Reshaping a minibinder against a DUF2442 domain

A phenylalanine sits in a loop of the target, a DUF2442 domain-containing protein from Bacteroidales, between a proline and a threonine. Aspartates and glutamates lie nearby, so a 92-residue minibinder meets both oily and acidic surface here. All structures are computed, and each effect comes from comparing modelled interfaces rather than from measurement.

Target: MDDILTIKSASYVGDYSIVAEFSNGETRLLDFSELVTSGRCMLKMLADKEYFRHFTLDPFTIDWNNEIGFEPEYLYAMSKPLPKYYADNVKHDMVAEEVHRG

Starting binder: GTITVDLELPAGKKLTVKAKVKSDDGEKPKVKAKAYLADELDDKARFSIRMLVTYKGKTRKFAVTVDAEVDKDGKIVKDVKVTAKIPKSDFN

In silico complex, binder last:
């Protein structure tokens, strides 16, 4: 039994959205649209979709170039239930994509 | 007994963490640590420092939370030091 929440897989699904499987067995939609339009200086690099989609997954969570990262509990709290359409498609083909660091 | 992890968030960095680990029993534990954003405040950010600690051949995941003053680019303003104590029983 893991004591802390982690992200086991993450797939870019367009715009500012990532589908992530959490270590608690749930798959959630991470919609960063509000964060990237919030005007927060710490997060403005995420508004660049090329930068946004080139995330990597480390042992704990999603990471952007060692510059931006969120703890899984934060991501879970901001997450939305995965829409039925995404859940069907993602679980069949797209859920376990690995993203290379660098 | 406990395993001690000393953590530092260096000024001028966003998510860099330095970590050292030791035990009081002659074993040589290992640690990898990384900081993540847990929350944003006006002039502070809350960071979750996640650790992979290996002790006697077993690896376990831990987290500690720290608030740190950040500049407008999200860089740590002053060095932050945190000590985490981990019960050896977590590696049973």
């Amino acid at each position: 039994m893991d004591d802390i929440l982690t992200i086991k897989s993450a797939s870019y699904v367009g715009d500012y959205s990532i589908v992530a499987e959490f270590s608690n067995g749930e798959t959630r939609l991470l919609d960063f649209s509000e964060l990237v339009t919030s005007g927060r200086c710490m997060l403005k690099m995420l508004a660049d979709k090329e930068y946004f989609r080139h995330f990597t997954l480390d042992p704990f969570t999603i990471d952007w170039n060692n510059e931006i990262g969120f703890e899984p509990e934060y991501l879970y709290a901001m997450s939305k239930p995965l829409p039925k359409y995404y859940a069907d498609n993602v679980k069949h083909d797209m859920v376990a994509e690995e993203v290379h660091r660098g | 007994g406990t395993i001690t992890v000393d953590l530092e968030l260096p000024a001028g960095k966003k998510l860099t963490v330095k970590a050292k680990v030791k035990s009081d029993d002659g074993e040589k534990p290992k640690v990898k640590a990384k900081a993540y954003l847990a929350d944003e405040l006006d002039d502070k950010a809350r960071f979750s420092i996640r650790m992979l600690v290996t002790y006697k051949g077993k690896t376990r995941k831990f987290a500690v939370t720290v608030d740190a003053e950040v500049d407008k680019d999200g860089k740590i303003v002053k060095d932050v030091k945190v000590t985490a104590k981990i019960p050896k029983s977590d590696f049973n």

That phenylalanine is the target's F60. At the outset, binder Y36, R50, L52 and K61 all rest against it, while the binder's third strand pairs with the target backbone at G69 and E71. Each step below alters the template, meaning the best design so far. Substituted residues always belong to the binder, and the partners they contact belong to the target.

Grafting M51->A onto the template is predicted to leave its grip on the target unchanged. Methionine on strand 4 only grazes target F60, as does alanine, so the long side chain seems to add little. Binder E40 slips off target M42 at no evident cost. The template stays.

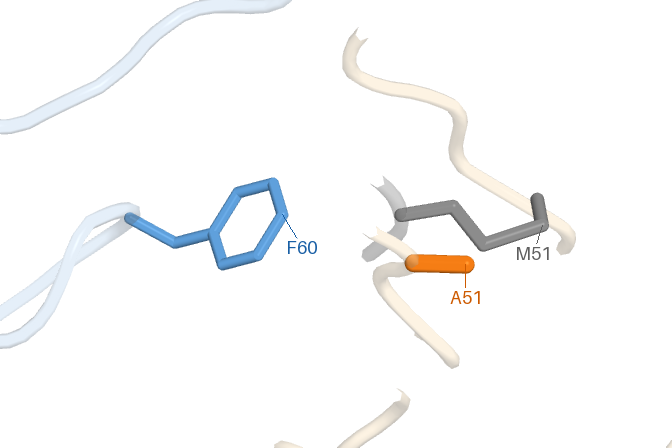
M51->A beside target F60, with the old side chain in gray, the new in orange and target residues in blue. In every panel, a dashed line is a polar contact in that particular model; the discussion ignores those that don't recur across predictions.

If the binder is edited by L37->G, it is expected to bind less strongly. Leucine on strand 3 lies against target M42 and F70, and its backbone hydrogen-bonds to G69 and E71. With glycine, the model finds no reliable placement. Glycine probably both removes the hydrophobic contact and loosens the paired strand. Leucine remains.

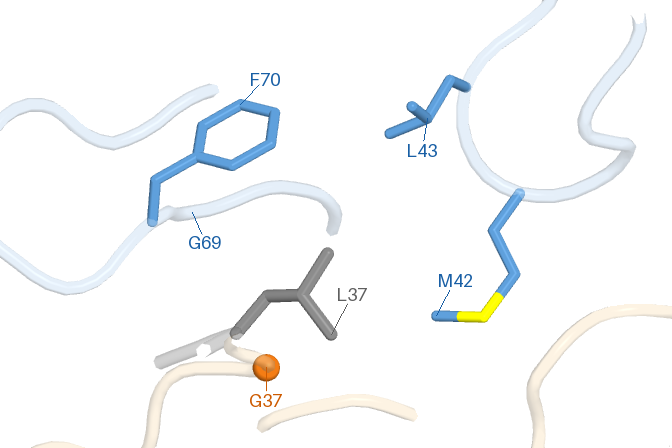
L37->G with target M42, L43, G69 and F70.

Put simply, R50->L with T65->K makes the modelled binder stick more tightly. Arginine on strand 4 touches target I4 and F60, hydrogen-bonds to the L5 backbone and forms salt bridges with E71 and E73. Leucine keeps only F60. On strand 5, however, lysine reaches E71, where threonine has no lasting partner. The pair may divide the oily and charged work between them, though this step cannot credit either alone. Both join the template.

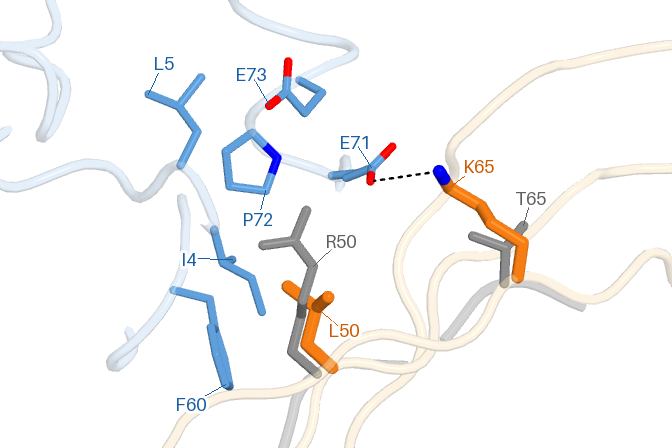
R50->L and T65->K with target I4, L5, F60, E71 and E73.

Swapped into the template, L15->R boosts predicted binding. Leucine in this loop leans on target E67 and I68. Arginine gives up I68, keeps E67 and adds a salt bridge to D63. A long chain with a positive tip plausibly suits this acidic patch better than hydrocarbon alone. R15 is carried forward.

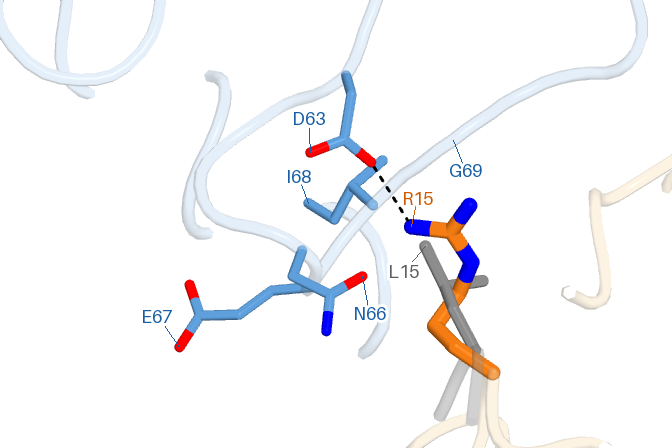
L15->R with target D63, E67 and I68.

Combining L37->K and A38->I greatly destabilizes the computed complex. Before, leucine covers target M42 and F70, and alanine in the following loop sits against E71. Afterward, no dependable binding arrangement emerges. A charge on hydrophobic surface or crowding by isoleucine could be responsible, and the two cannot be separated. Neither is kept.

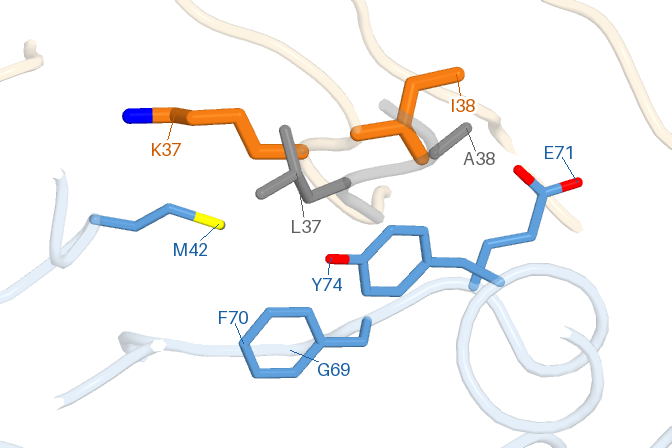
L37->K and A38->I with target M42, F70 and E71.

D90->E makes predicted binding no different. Neither acid holds a steady target contact from this loop near the binder's end, so the extra length has little to act on. Binder K61 leaves target I4 without apparent penalty. D90 stays.

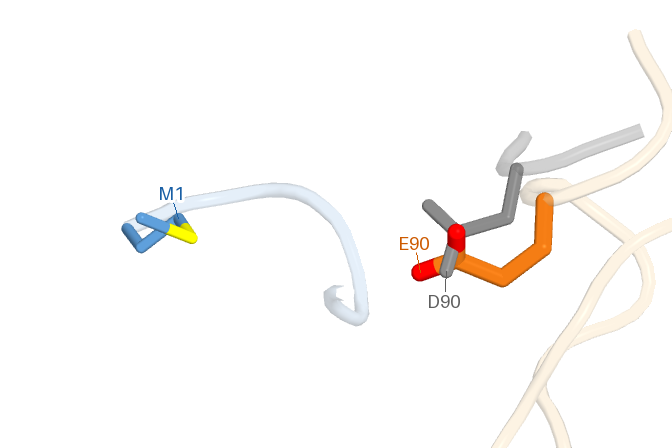
D90->E with target M1.

Grafting E40->Q onto the template leaves its modelled grip about the same. Glutamate in this loop lies against target R40 and forms a salt bridge with it. Neutral glutamine settles on M42 instead, and binder K34 gains packing on target N66. Either the salt bridge is worth little or the new contacts offset it. The template keeps E40.

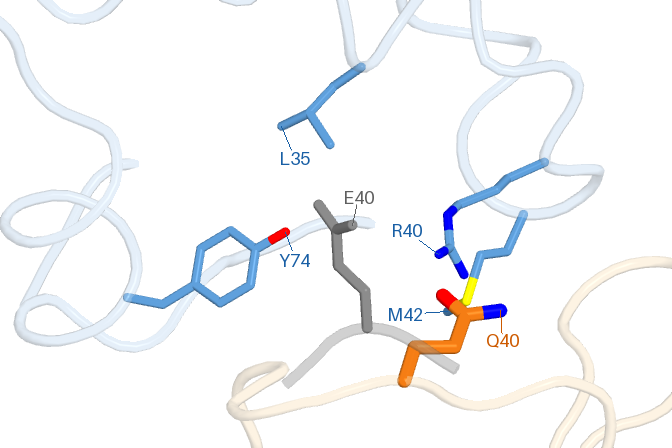
E40->Q with target R40 and M42.

If the binder is edited by D39->L, it is predicted to bind about as strongly. Aspartate in this loop merely brushes target Y74, and leucine finds no steady partner. Binder K61 picks up a backbone hydrogen bond with target D2, to no clear benefit. A hydrophobic group presumably needs a surface to cover before it helps. Leucine is not adopted.

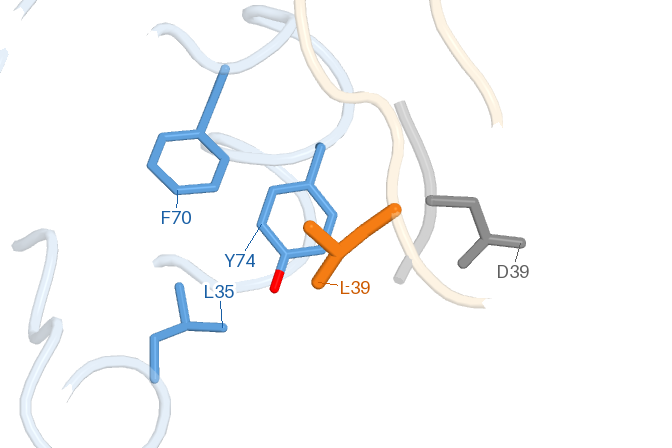
D39->L with target F70 and Y74.

Y36->L makes the binder stick far less tightly in the model. Tyrosine on strand 3 spans target D58, F60, T61, G69, F70 and E71, and hydrogen-bonds to D58. Leucine loses both D58 and F60. Binder E40 also loses its salt bridge, while binder L52 and K61 come off target P59 and F60, respectively. The broad ring and its hydroxyl appear to anchor the surrounding interface, and Y36 is retained.

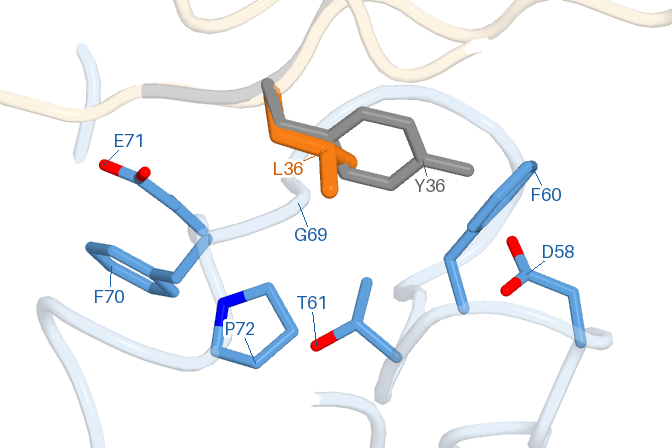
Y36->L with target D58, F60, T61 and G69.

Swapped into the template, R15->I severely impairs predicted binding. The salt bridge to target D63 and the packing on E67 vanish with nothing in their place, and binder L37 parts from target M42. Short, branched and uncharged, isoleucine seems unable to engage the acidic loop. Arginine stays.

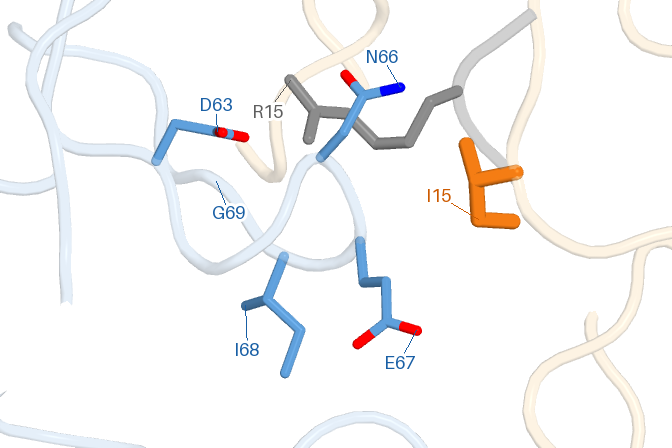
R15->I with target D63 and E67.

Pairing L50->Y with G74->A greatly destabilizes the modelled complex. Tyrosine adds target I4, E71 and P72 to leucine's contact with F60. In a binder loop, alanine presses on target M42, which glycine only skims, and binder E40 loses its salt bridge. The added contacts do not explain the decline, although either larger residue might crowd the fit. Both are dropped.

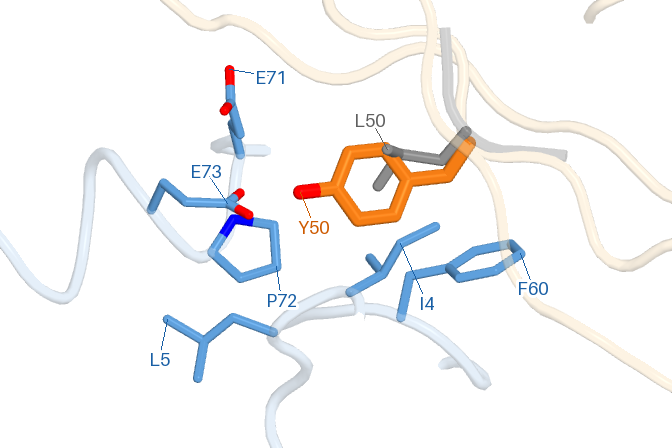
L50->Y with target I4, F60, E71 and P72.

L52->E makes predicted binding stronger. Leucine on strand 4 rests on target P59 and F60, whereas glutamate in this model touches only F60. No new bond accounts for the gain. Perhaps a partly exposed position favors a side chain that can lean on the ring while its tip stays in water. E52 enters the template.

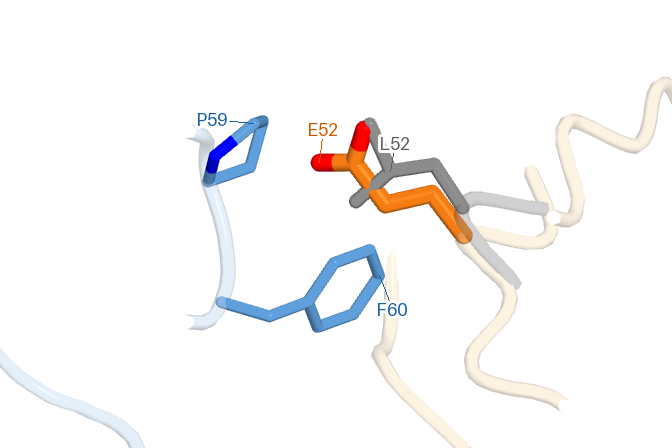
L52->E with target P59 and F60.

Grafting D39->G onto the template improves its predicted grip. Glycine, like aspartate, hardly reaches target Y74, but binder L41 now packs against target R40, and binder K65 adds a salt bridge to target E73. Since leucine here makes no difference, losing the charge is unlikely to be enough. Glycine's backbone freedom may let the loop settle. G39 is carried forward.

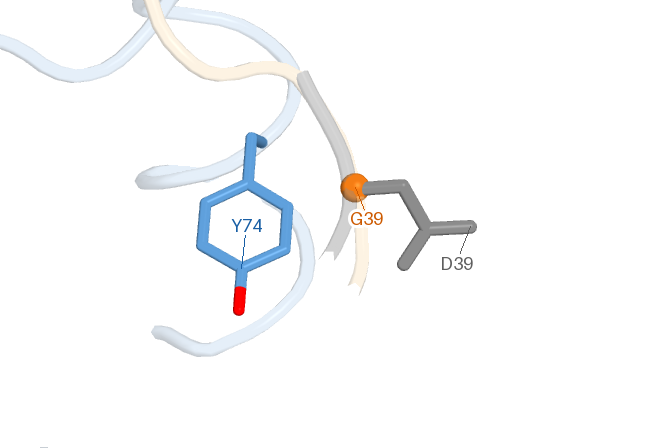
D39->G with target Y74.

If the binder is edited by R15->F, it is expected to bind far less strongly. Phenylalanine keeps target E67 and reaches M42, as does binder K14, but the D63 salt bridge is gone. Binder E52, which touches target P59 in the current template, lets go of it. Extra hydrophobic contact apparently cannot replace the charge pair, so R15 remains.

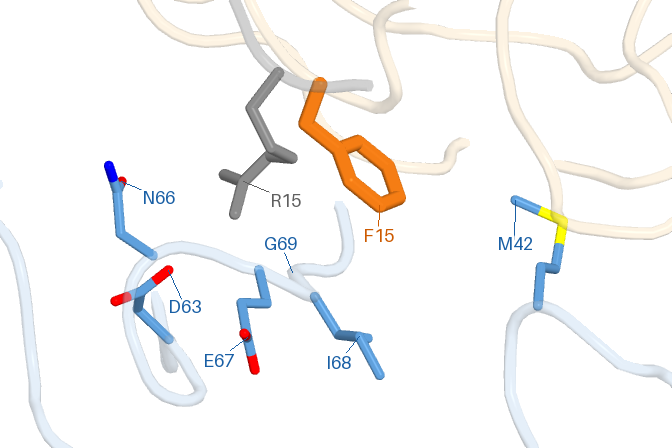
R15->F with target M42, D63 and E67.

With E52->N, the modelled binder sticks much as before. Asparagine keeps target F60 but not P59, and binder K61 trades a hydrogen bond to the target's P59 backbone for packing on T6. That a neutral amide serves about as well suggests polarity matters more here than negative charge. The template keeps E52.

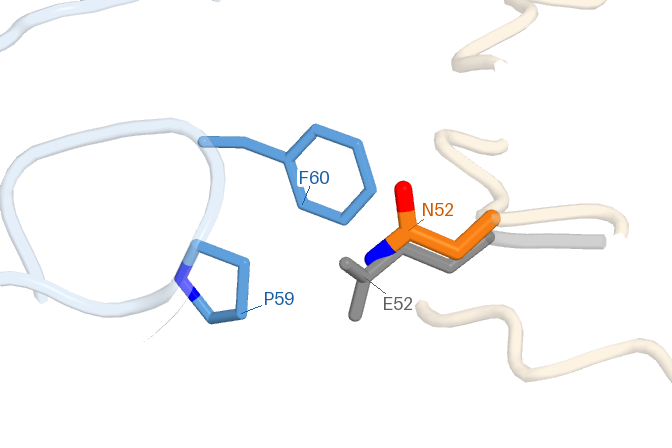
E52->N with target P59 and F60.

Swapped into the template, K65->N sharply impairs computed binding. Lysine bridges target E71 and E73, while the shorter, neutral asparagine holds neither. Binder S48 loses its hydrogen bond to target E71, and binder L41 and E52 lose packing too. This step isolates position 65 and suggests that its positive charge and reach matter. K65 stays.

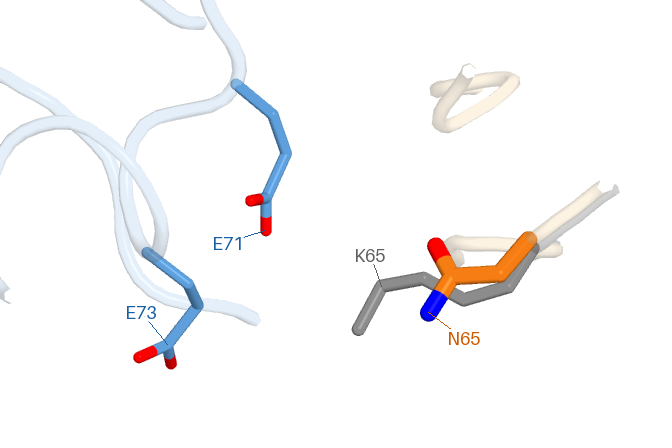
K65->N with target E71 and E73.

R15->Q is predicted to destabilize the complex. Glutamine replaces the salt bridge with a hydrogen bond to target D63, bonds to the E67 backbone and lies against E67 and I68. Binder K14 also gains target E67, but binder E52 and K61 lose links to target P59, and binder K65 loses target E73. The decline is milder than with isoleucine or phenylalanine, suggesting that hydrogen bonding partly stands in for charge. Arginine is kept.

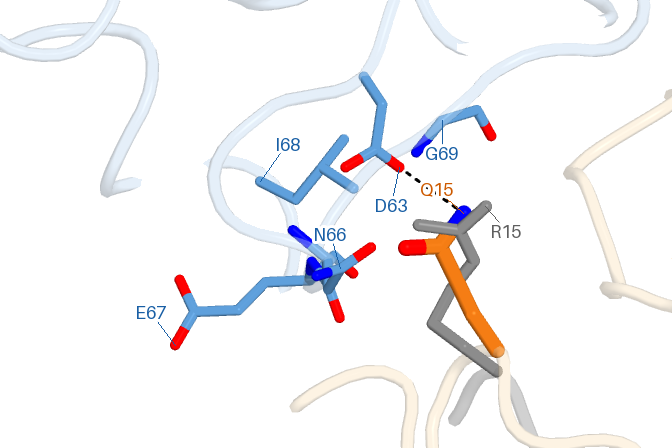
R15->Q with target D63, E67 and I68.

K72->I makes predicted binding no different. This loop residue hydrogen-bonds to target M42 backbone to backbone, which either side chain permits. Isoleucine adds contact with C41, while binder K61 loses its bond to target P59 and binder K65 its bridge to target E73. Gains and losses may cancel, and K72 stays.

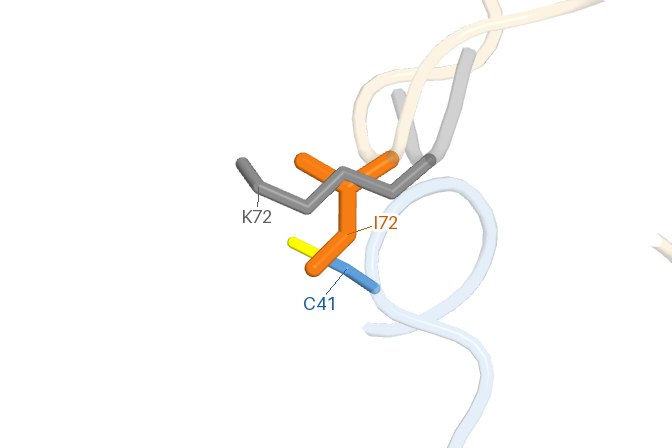
K72->I with target C41.

Grafting R15->T onto the template greatly loosens its predicted grip. Threonine hydrogen-bonds to the backbone of target N66 but gives up D63 and E67, and binder E52 and K61 again lose links to target P59. Polarity alone seems insufficient in a side chain too short to engage D63. The template keeps R15.

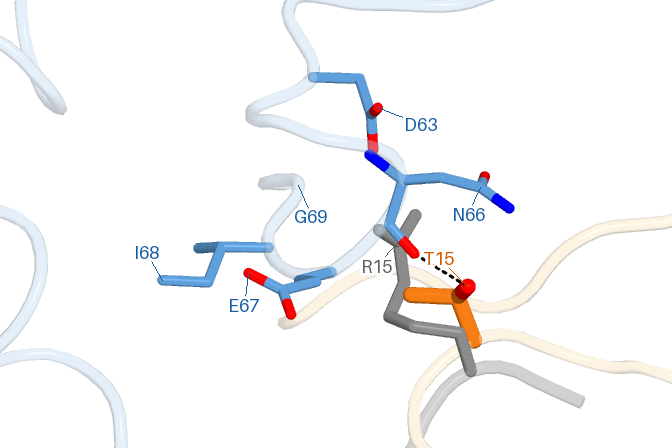
R15->T with target D63, N66 and E67.

The best design overall carries L15->R, D39->G, R50->L, L52->E and T65->K. It is predicted to bind far better than the start, with a confidently modelled interface.

Final binder: GTITVDLELPAGKKRTVKAKVKSDDGEKPKVKAKAYLAGELDDKARFSILMEVTYKGKTRKFAVKVDAEVDKDGKIVKDVKVTAKIPKSDFN

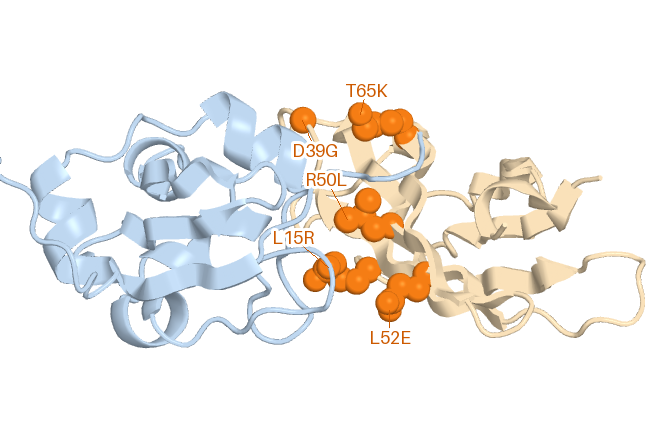
The whole final complex, with the target in pale blue, the binder in pale orange and side chains that differ from the start as orange spheres.

For this target, the predictions favor a hydrophobic center flanked by long, positive side chains. At the center, binder Y36 lays its ring against target F60 and hydrogen-bonds to D58, while binder L37 covers target M42 and F70 from a paired strand. On the flanks, binder R15 meets target D63, and binder K65 meets target E71 and E73. The models also favor glycine at binder position 39 and a polar residue at 52. Leucine is accommodated at 50, though never tested alone, and positions 40, 51, 72 and 90 tolerate the substitutions tried.

The predictions argue against shrinking binder Y36 or L37 and against neutral residues at 15 or 65. They also disfavor lysine at 37 combined with isoleucine at 38, and added bulk at 50 and 74 together. More contacts need not mean better predicted binding when the chemistry does not match the target's surface.